Biochemist: The target is an IS3 family transposase from Hymenobacter siberiensis: MIIKAFCFATTLLRDRPATAPKEVWSTDITYVPMAKGFLYLAAVLDWHSRYVLSWQLSNSLDVGFCLQALADALRHAPAPYIFNSDQGSRFTSLAYEQALLDAGCRISRDGRGRATDNAFIKRLWRTVKWEHIYLIPADDGQHLHQQLTAYFAYYNHRRPHQSLGGQTPAHVYQTNTTFNHNNIT

The starting nanobody, numbered sequentially along its chain, is: QVQLQESGGGLVQAGGSLRLSCAASGNTFNIIIMGWYRQAPGKERELVAGIWRRGSAFYADSVKGRFTISRDNAKNTVYLQMNSLKPEDTAVYYCAVDARVGYYSPRIYTYWGQGTQVTVSS

Here is the predicted structure of the unmutated complex.
Amino acid sequence: MIIKAFCFATTLLRDRPATAPKEVWSTDITYVPMAKGFLYLAAVLDWHSRYVLSWQLSNSLDVGFCLQALADALRHAPAPYIFNSDQGSRFTSLAYEQALLDAGCRISRDGRGRATDNAFIKRLWRTVKWEHIYLIPADDGQHLHQQLTAYFAYYNHRRPHQSLGGQTPAHVYQTNTTFNHNNIT
Amino acid sequence: QVQLQESGGGLVQAGGSLRLSCAASGNTFNIIIMGWYRQAPGKERELVAGIWRRGSAFYADSVKGRFTISRDNAKNTVYLQMNSLKPEDTAVYYCAVDARVGYYSPRIYTYWGQGTQVTVSS
């Protein structure tokens, strides 16, 4: 008996007002086609704001680039109360679970066949692919990296979201961080 | 607080090797990641390699297969073995450690070394 499910996190976030102090992050892997071949893309997403905290490309599907993405996210933002992932072998590996526990996160996983538990990051993949990747396929990995750098900057700072009342992820993320820092309301 | 002391930099010919060391002292109990970054003149600081407390390592693509990161938790020391060095590896190399601070809403705080020069000549 290694890790218990954290179904409470989804329910708690649904019941919390916009100013609630605790945050949930999600991670997932997708693959991204190029003009020739593909790369794996991992990202770490803040649920409340939809803010993309970090991302990494890799030509191999291993735990290493996932751990790098996690490290990058933790350098730029406070660790979440809950970290959610699917039951993929990289995210259930001892190395990844130990990293999350060492960072002070509680671990949550999607139920089998329940895509809605990780819906925000699955929606991120659809958005990235349909708004950019399928329209302007990259020539190679370096070109893809440049494109994604620009796209995630746009996504975080300029793309309005209907579910955020037309606000950008960065605005919602910064506002939530400011409330947690300055006031307990 | 955490203090970092780097060593092992220097001048080496292309194809050569160097081993960097970084010893952490002070409040080292909560260090969860140790690593190396580098900055060449006119460029932004970039990740070279990192290693989690439990030994899982990650690397920048430009150094995979040539560099190996390791750590000795008993000595609170991280090492970077740099083999098959190229002139483009020339940079100031910075040790970095990430420490967990706080219990209920933990923060990760990054401590930086002062850097050590690595120069790879043709």

Structural biologist: All structures here are predicted, and each verdict on binding is computed from them rather than measured.

Biochemist: Take R54K+R100G. The binder's Arg54, in CDR2, lies against the target's Gln98 and forms a salt bridge with Asp102. Arg100, in CDR3, skims target residues Leu101 through Gly104.

Structural biologist: This design comes out far behind the starting template in the prediction, with no reliable placement on the target. Lysine keeps the charge but lacks arginine's broad hydrogen-bonding tip, and glycine may loosen CDR3. Either swap could be responsible.

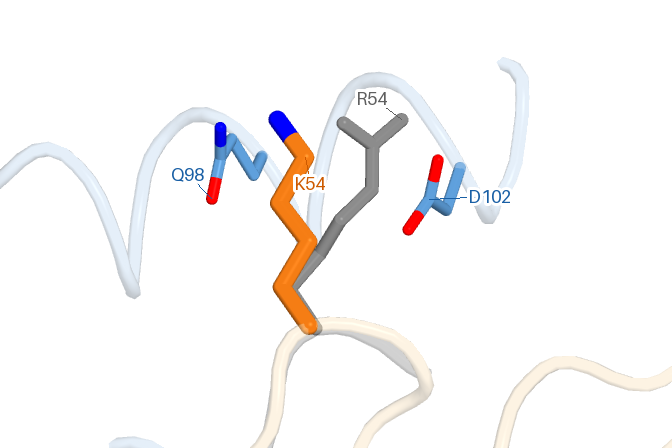
R54K near the target's Gln98 and Asp102, with the old side chain gray, the new one orange and target residues blue. These views use one predicted model apiece and draw its polar contacts as dashes; a bond that most other predictions lack is treated as absent in the text.

Biochemist: What about F58T? Phe58, in CDR2, rests on the target's helix at Gly64, Leu67, Gln68 and Ala71.

Structural biologist: It falls far behind, and the binder's position becomes uncertain. Gly64 and Ala71 probably leave room for a broad ring, which small, polar threonine cannot fill.

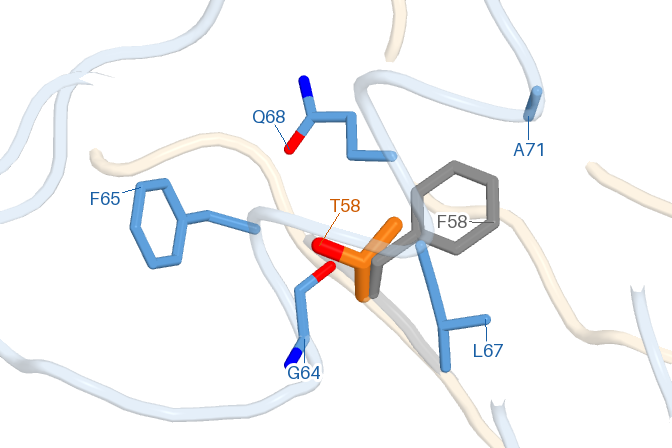
F58T beside target residues Gly64, Phe65, Leu67, Gln68 and Ala71.

Biochemist: Next is W52F+A57T, both in CDR2. Trp52 covers the target's Leu67, Leu70, Ala71, Leu74 and Ala99, while Ala57 grazes Gly64.

Structural biologist: The pair comes out far ahead and becomes the template. Phe52 keeps those contacts except Leu74 and adds Asp102. Thr57 brushes Gly64 and Leu67, and the binder's Arg100 gains a hydrogen bond to the backbone of the target's Ala103. The smaller ring may sit more comfortably in this hydrophobic patch, though this comparison cannot separate the swaps.

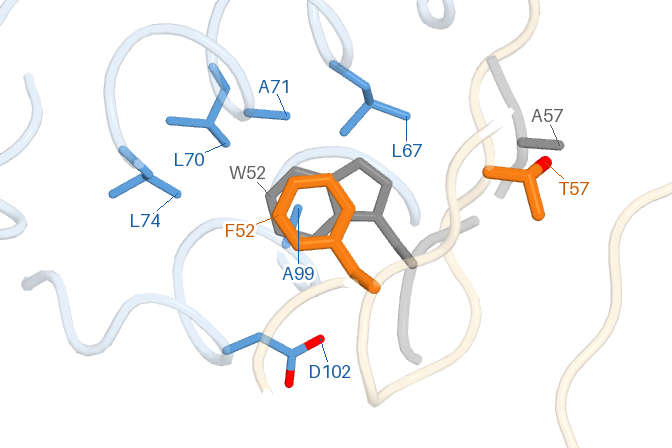
W52F+A57T with target residues Leu67, Leu70, Ala71, Leu74, Ala99 and Asp102.

Biochemist: And R107S? In this template, CDR3's Arg107 only just reaches the target's Pro78.

Structural biologist: The prediction puts it far behind, with no dependable binding arrangement. So faint a contact doesn't explain so large a loss.

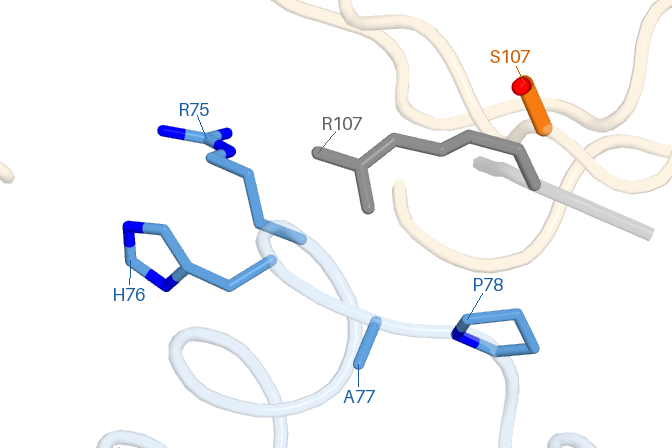
R107S near target residues Arg75, His76, Ala77 and Pro78.

Biochemist: R100Y replaces the arginine that hydrogen-bonds to the target's Ala103 backbone.

Structural biologist: That design lands far behind and has no convincing docked position. A stiff, neutral ring probably cannot reproduce arginine's flexible reach to the backbone. This also makes the earlier glycine swap a plausible culprit, without clearing Lys54.

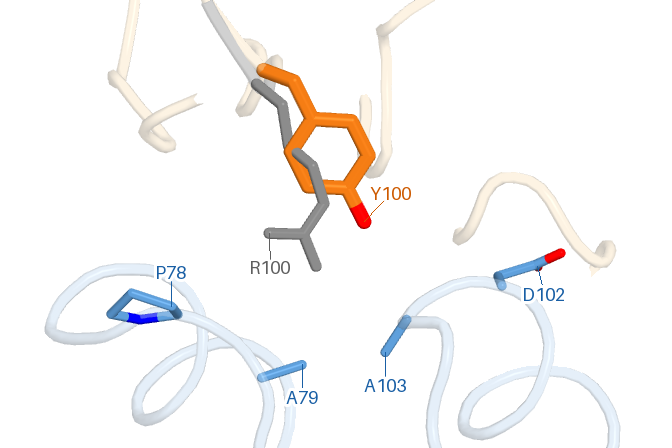
R100Y with the target's Pro78, Ala79, Asp102 and Ala103.

Biochemist: How does F52G fare? Phe52 sits against the target's Leu67, Leu70, Ala71, Ala99 and Asp102.

Structural biologist: Far behind the template, and the complex can't be placed with confidence. Tryptophan and phenylalanine both cover this patch, whereas glycine presumably leaves it bare.

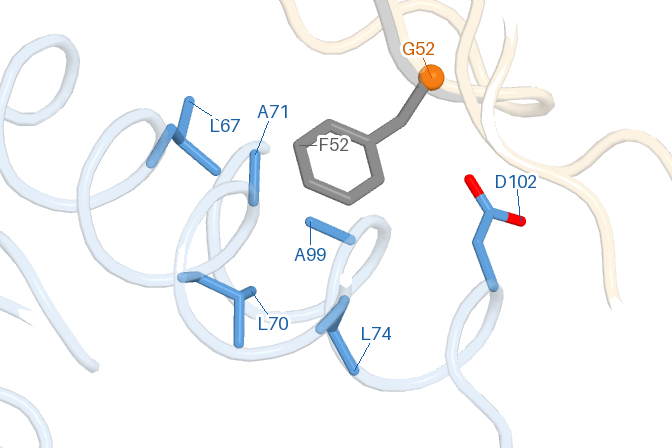
F52G facing target residues Leu67, Leu70, Ala71, Leu74, Ala99 and Asp102.

Biochemist: Consider I108S, in CDR3, where Ile108 leans on the target's Leu74.

Structural biologist: It comes out ahead, so Ser108 joins the template. Serine makes only glancing contact with Leu74 and Arg75, so added packing isn't the reason. A smaller side chain might let the loop settle more easily.

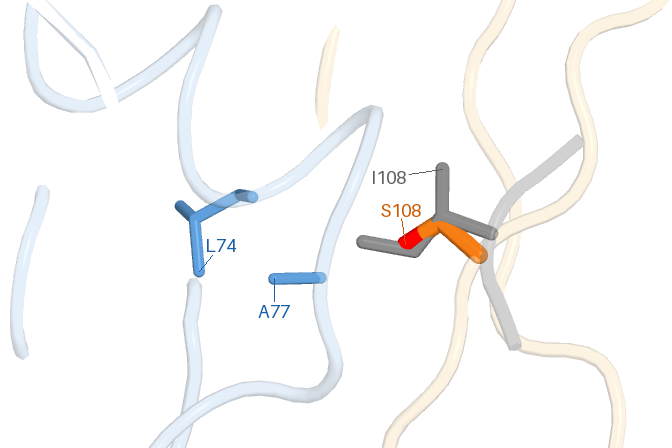
I108S near the target's Leu74 and Ala77.

Biochemist: Then D98N. The binder's Asp98, in CDR3, forms a salt bridge with the target's Arg75.

Structural biologist: This one drops far behind. The binder shifts on the target, Asn98 finds no consistent partner, and the binder's Thr110 loses its hydrogen bond to Arg75. Asparagine is nearly the same shape as aspartate, so the negative charge is probably what anchors this region.

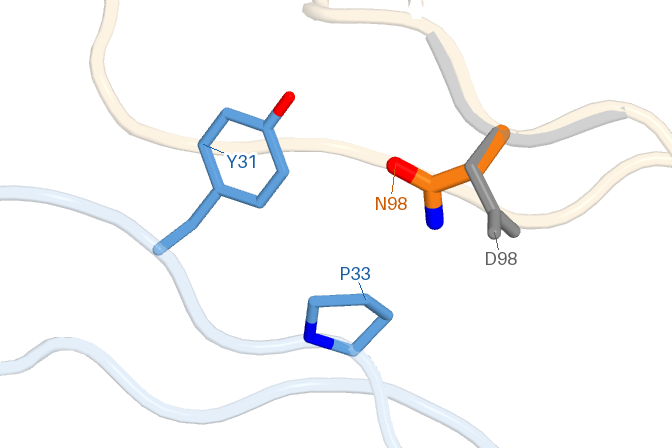
D98N with the target's Tyr31 and Pro33.

Biochemist: What does Y109D do? Tyr109, also in CDR3, has no consistent contact with the target.

Structural biologist: It moves ahead in the prediction and is carried into the template. Asp109 has no regular target partner either, and the binder's Ile32 stops packing against the target's Asp102. The contacts leave the gain unexplained, though an effect on loop shape or overall charge is possible.

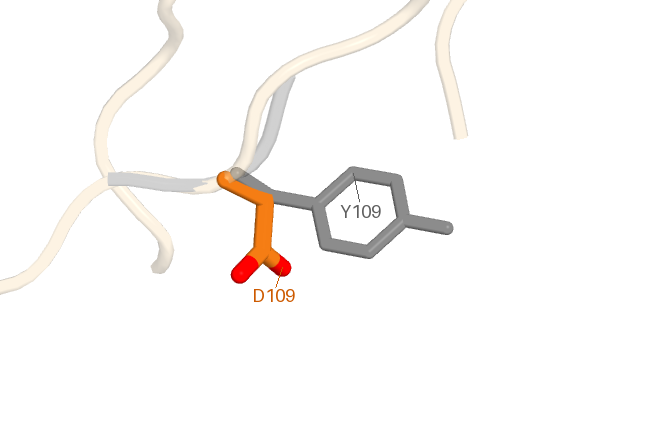
Y109D, with no target residue close enough to be drawn.

Biochemist: Now T57R, where Thr57 lightly touches the target's Gly64 and Leu67.

Structural biologist: The result is about level, and the template stands. Arg57 brushes the same residues, while the binder's Ile32 regains its contact with Asp102. A side chain at this edge probably has room to point toward solvent.

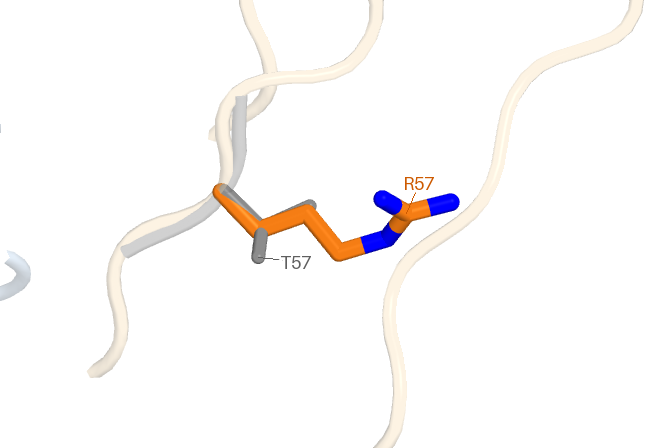
T57R, with no target residue near enough to appear.

Biochemist: And T57A+Y104H? That replaces the same lightly touching threonine, along with CDR3's Tyr104, which lies against the target's Asn182.

Structural biologist: It comes out neither ahead nor behind, so neither swap is kept. Ala57 grazes Leu67, and His104 has no lasting contact. Alanine's apparent harmlessness here suggests that Phe52 drove the earlier gain, although the background has changed since then.

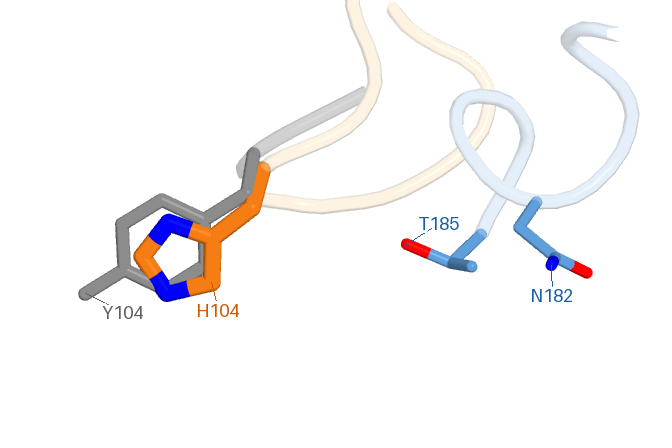
Y104H near the target's Asn182 and Thr185.

Biochemist: P106Q changes a CDR3 proline that rests on the target's Pro78 and Ala79 and makes a backbone-to-backbone hydrogen bond with Ala79.

Structural biologist: The prediction is essentially unchanged, and proline stays. Gln106 preserves those interactions and adds a hydrogen bond to the backbone of the target's Pro80, with no evident benefit. Backbone placement may matter more here than side-chain identity.

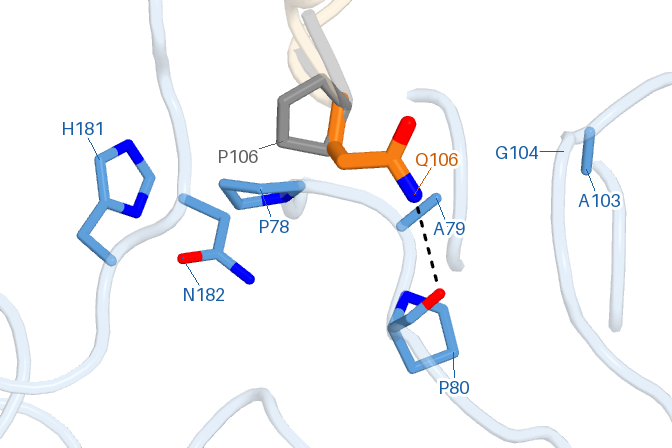
P106Q with target residues including Pro78, Ala79 and Pro80.

Biochemist: What about Y104G, removing the ring that meets the target's Asn182?

Structural biologist: It roughly ties with the template, which keeps its tyrosine. Gly104 makes no persistent contact. Since histidine also lost that contact without apparent cost, it looks dispensable.

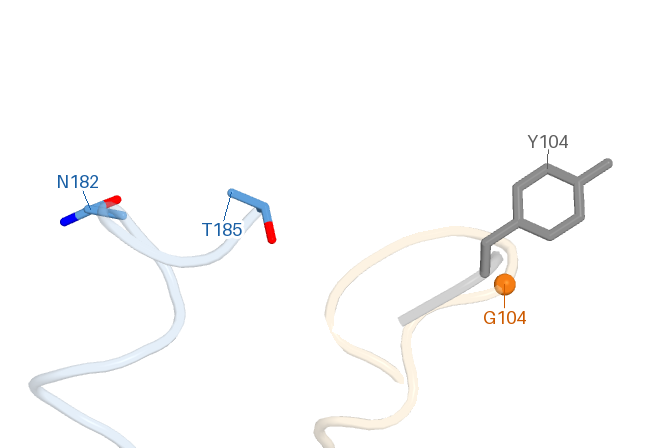
Y104G beside the target's Asn182 and Thr185.

Biochemist: Take R53I. The backbone of Arg53, in CDR2, hydrogen-bonds to the target's Asp102.

Structural biologist: This design comes out behind. Ile53 keeps the backbone bond and packs against Asp102, as does the binder's Ile32. The likely cost is trading a positive charge for hydrophobic bulk beside a carboxylate, which the added contacts don't offset.

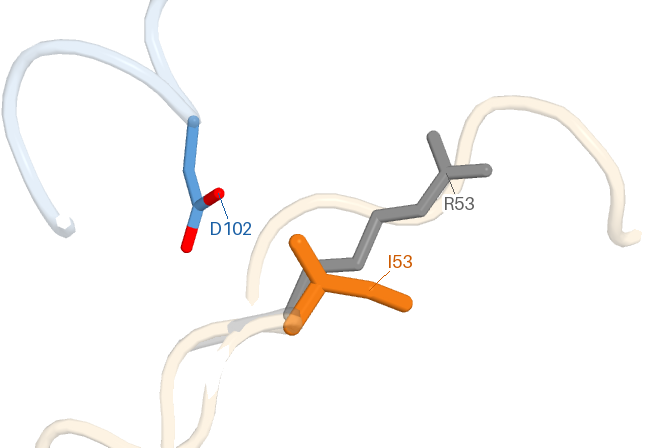
R53I next to the target's Asp102.

Biochemist: And F58I? Phe58 still lies across the target's Gly64, Leu67, Gln68 and Ala71.

Structural biologist: It ends up far behind, without a trustworthy position on the target. With both threonine and isoleucine faring poorly, hydrophobicity alone seems insufficient. The helix probably suits a flat ring better than a branched side chain.

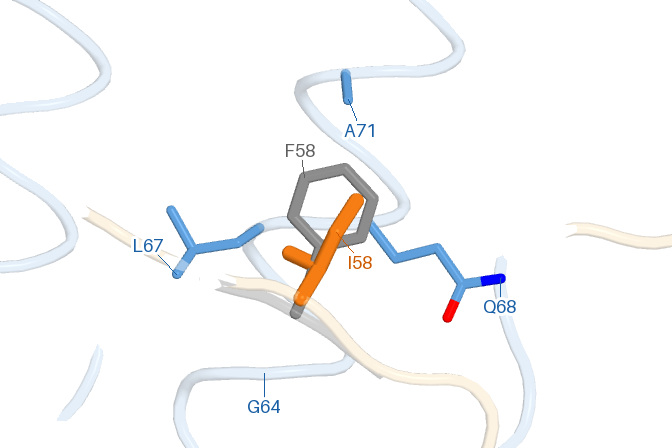
F58I against target residues Gly64, Leu67, Gln68 and Ala71.

Biochemist: Which design is best overall?

Structural biologist: The template carrying W52F+A57T+I108S+Y109D, which is far ahead of the start and has a confidently predicted interface: QVQLQESGGGLVQAGGSLRLSCAASGNTFNIIIMGWYRQAPGKERELVAGIFRRGSTFYADSVKGRFTISRDNAKNTVYLQMNSLKPEDTAVYYCAVDARVGYYSPRSDTYWGQGTQVTVSS

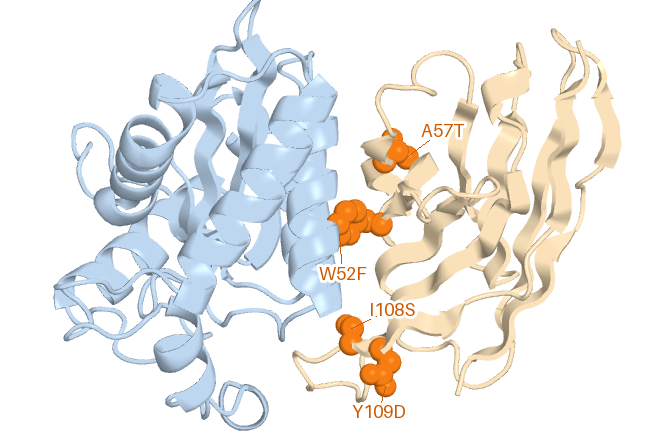
The whole final complex, with the target pale blue, the binder pale orange and side chains that differ from the start as orange spheres.

Biochemist: So what does this target want from a binder?

Structural biologist: The predictions favor aromatic rings at binder positions 52 and 58, phenylalanine in the best design, covering the target's helix around Leu67 and Ala71. Charges flank that core. The binder's Asp98 pairs with the target's Arg75, which its Tyr37 and Thr110 also hydrogen-bond. Arg53 and Arg54 sit by the target's Asp102, although Arg54 is never changed alone, and Arg100 reaches the Ala103 backbone.

For less clear reasons, the predictions also favor keeping Arg107 and having serine at 108 and aspartate at 109. Binder positions 57, 104 and 106 tolerate the swaps tried. The changes to avoid for predicted binding are removing either ring, neutralizing Asp98, and trading those arginines for uncharged residues, even when a swap adds contacts.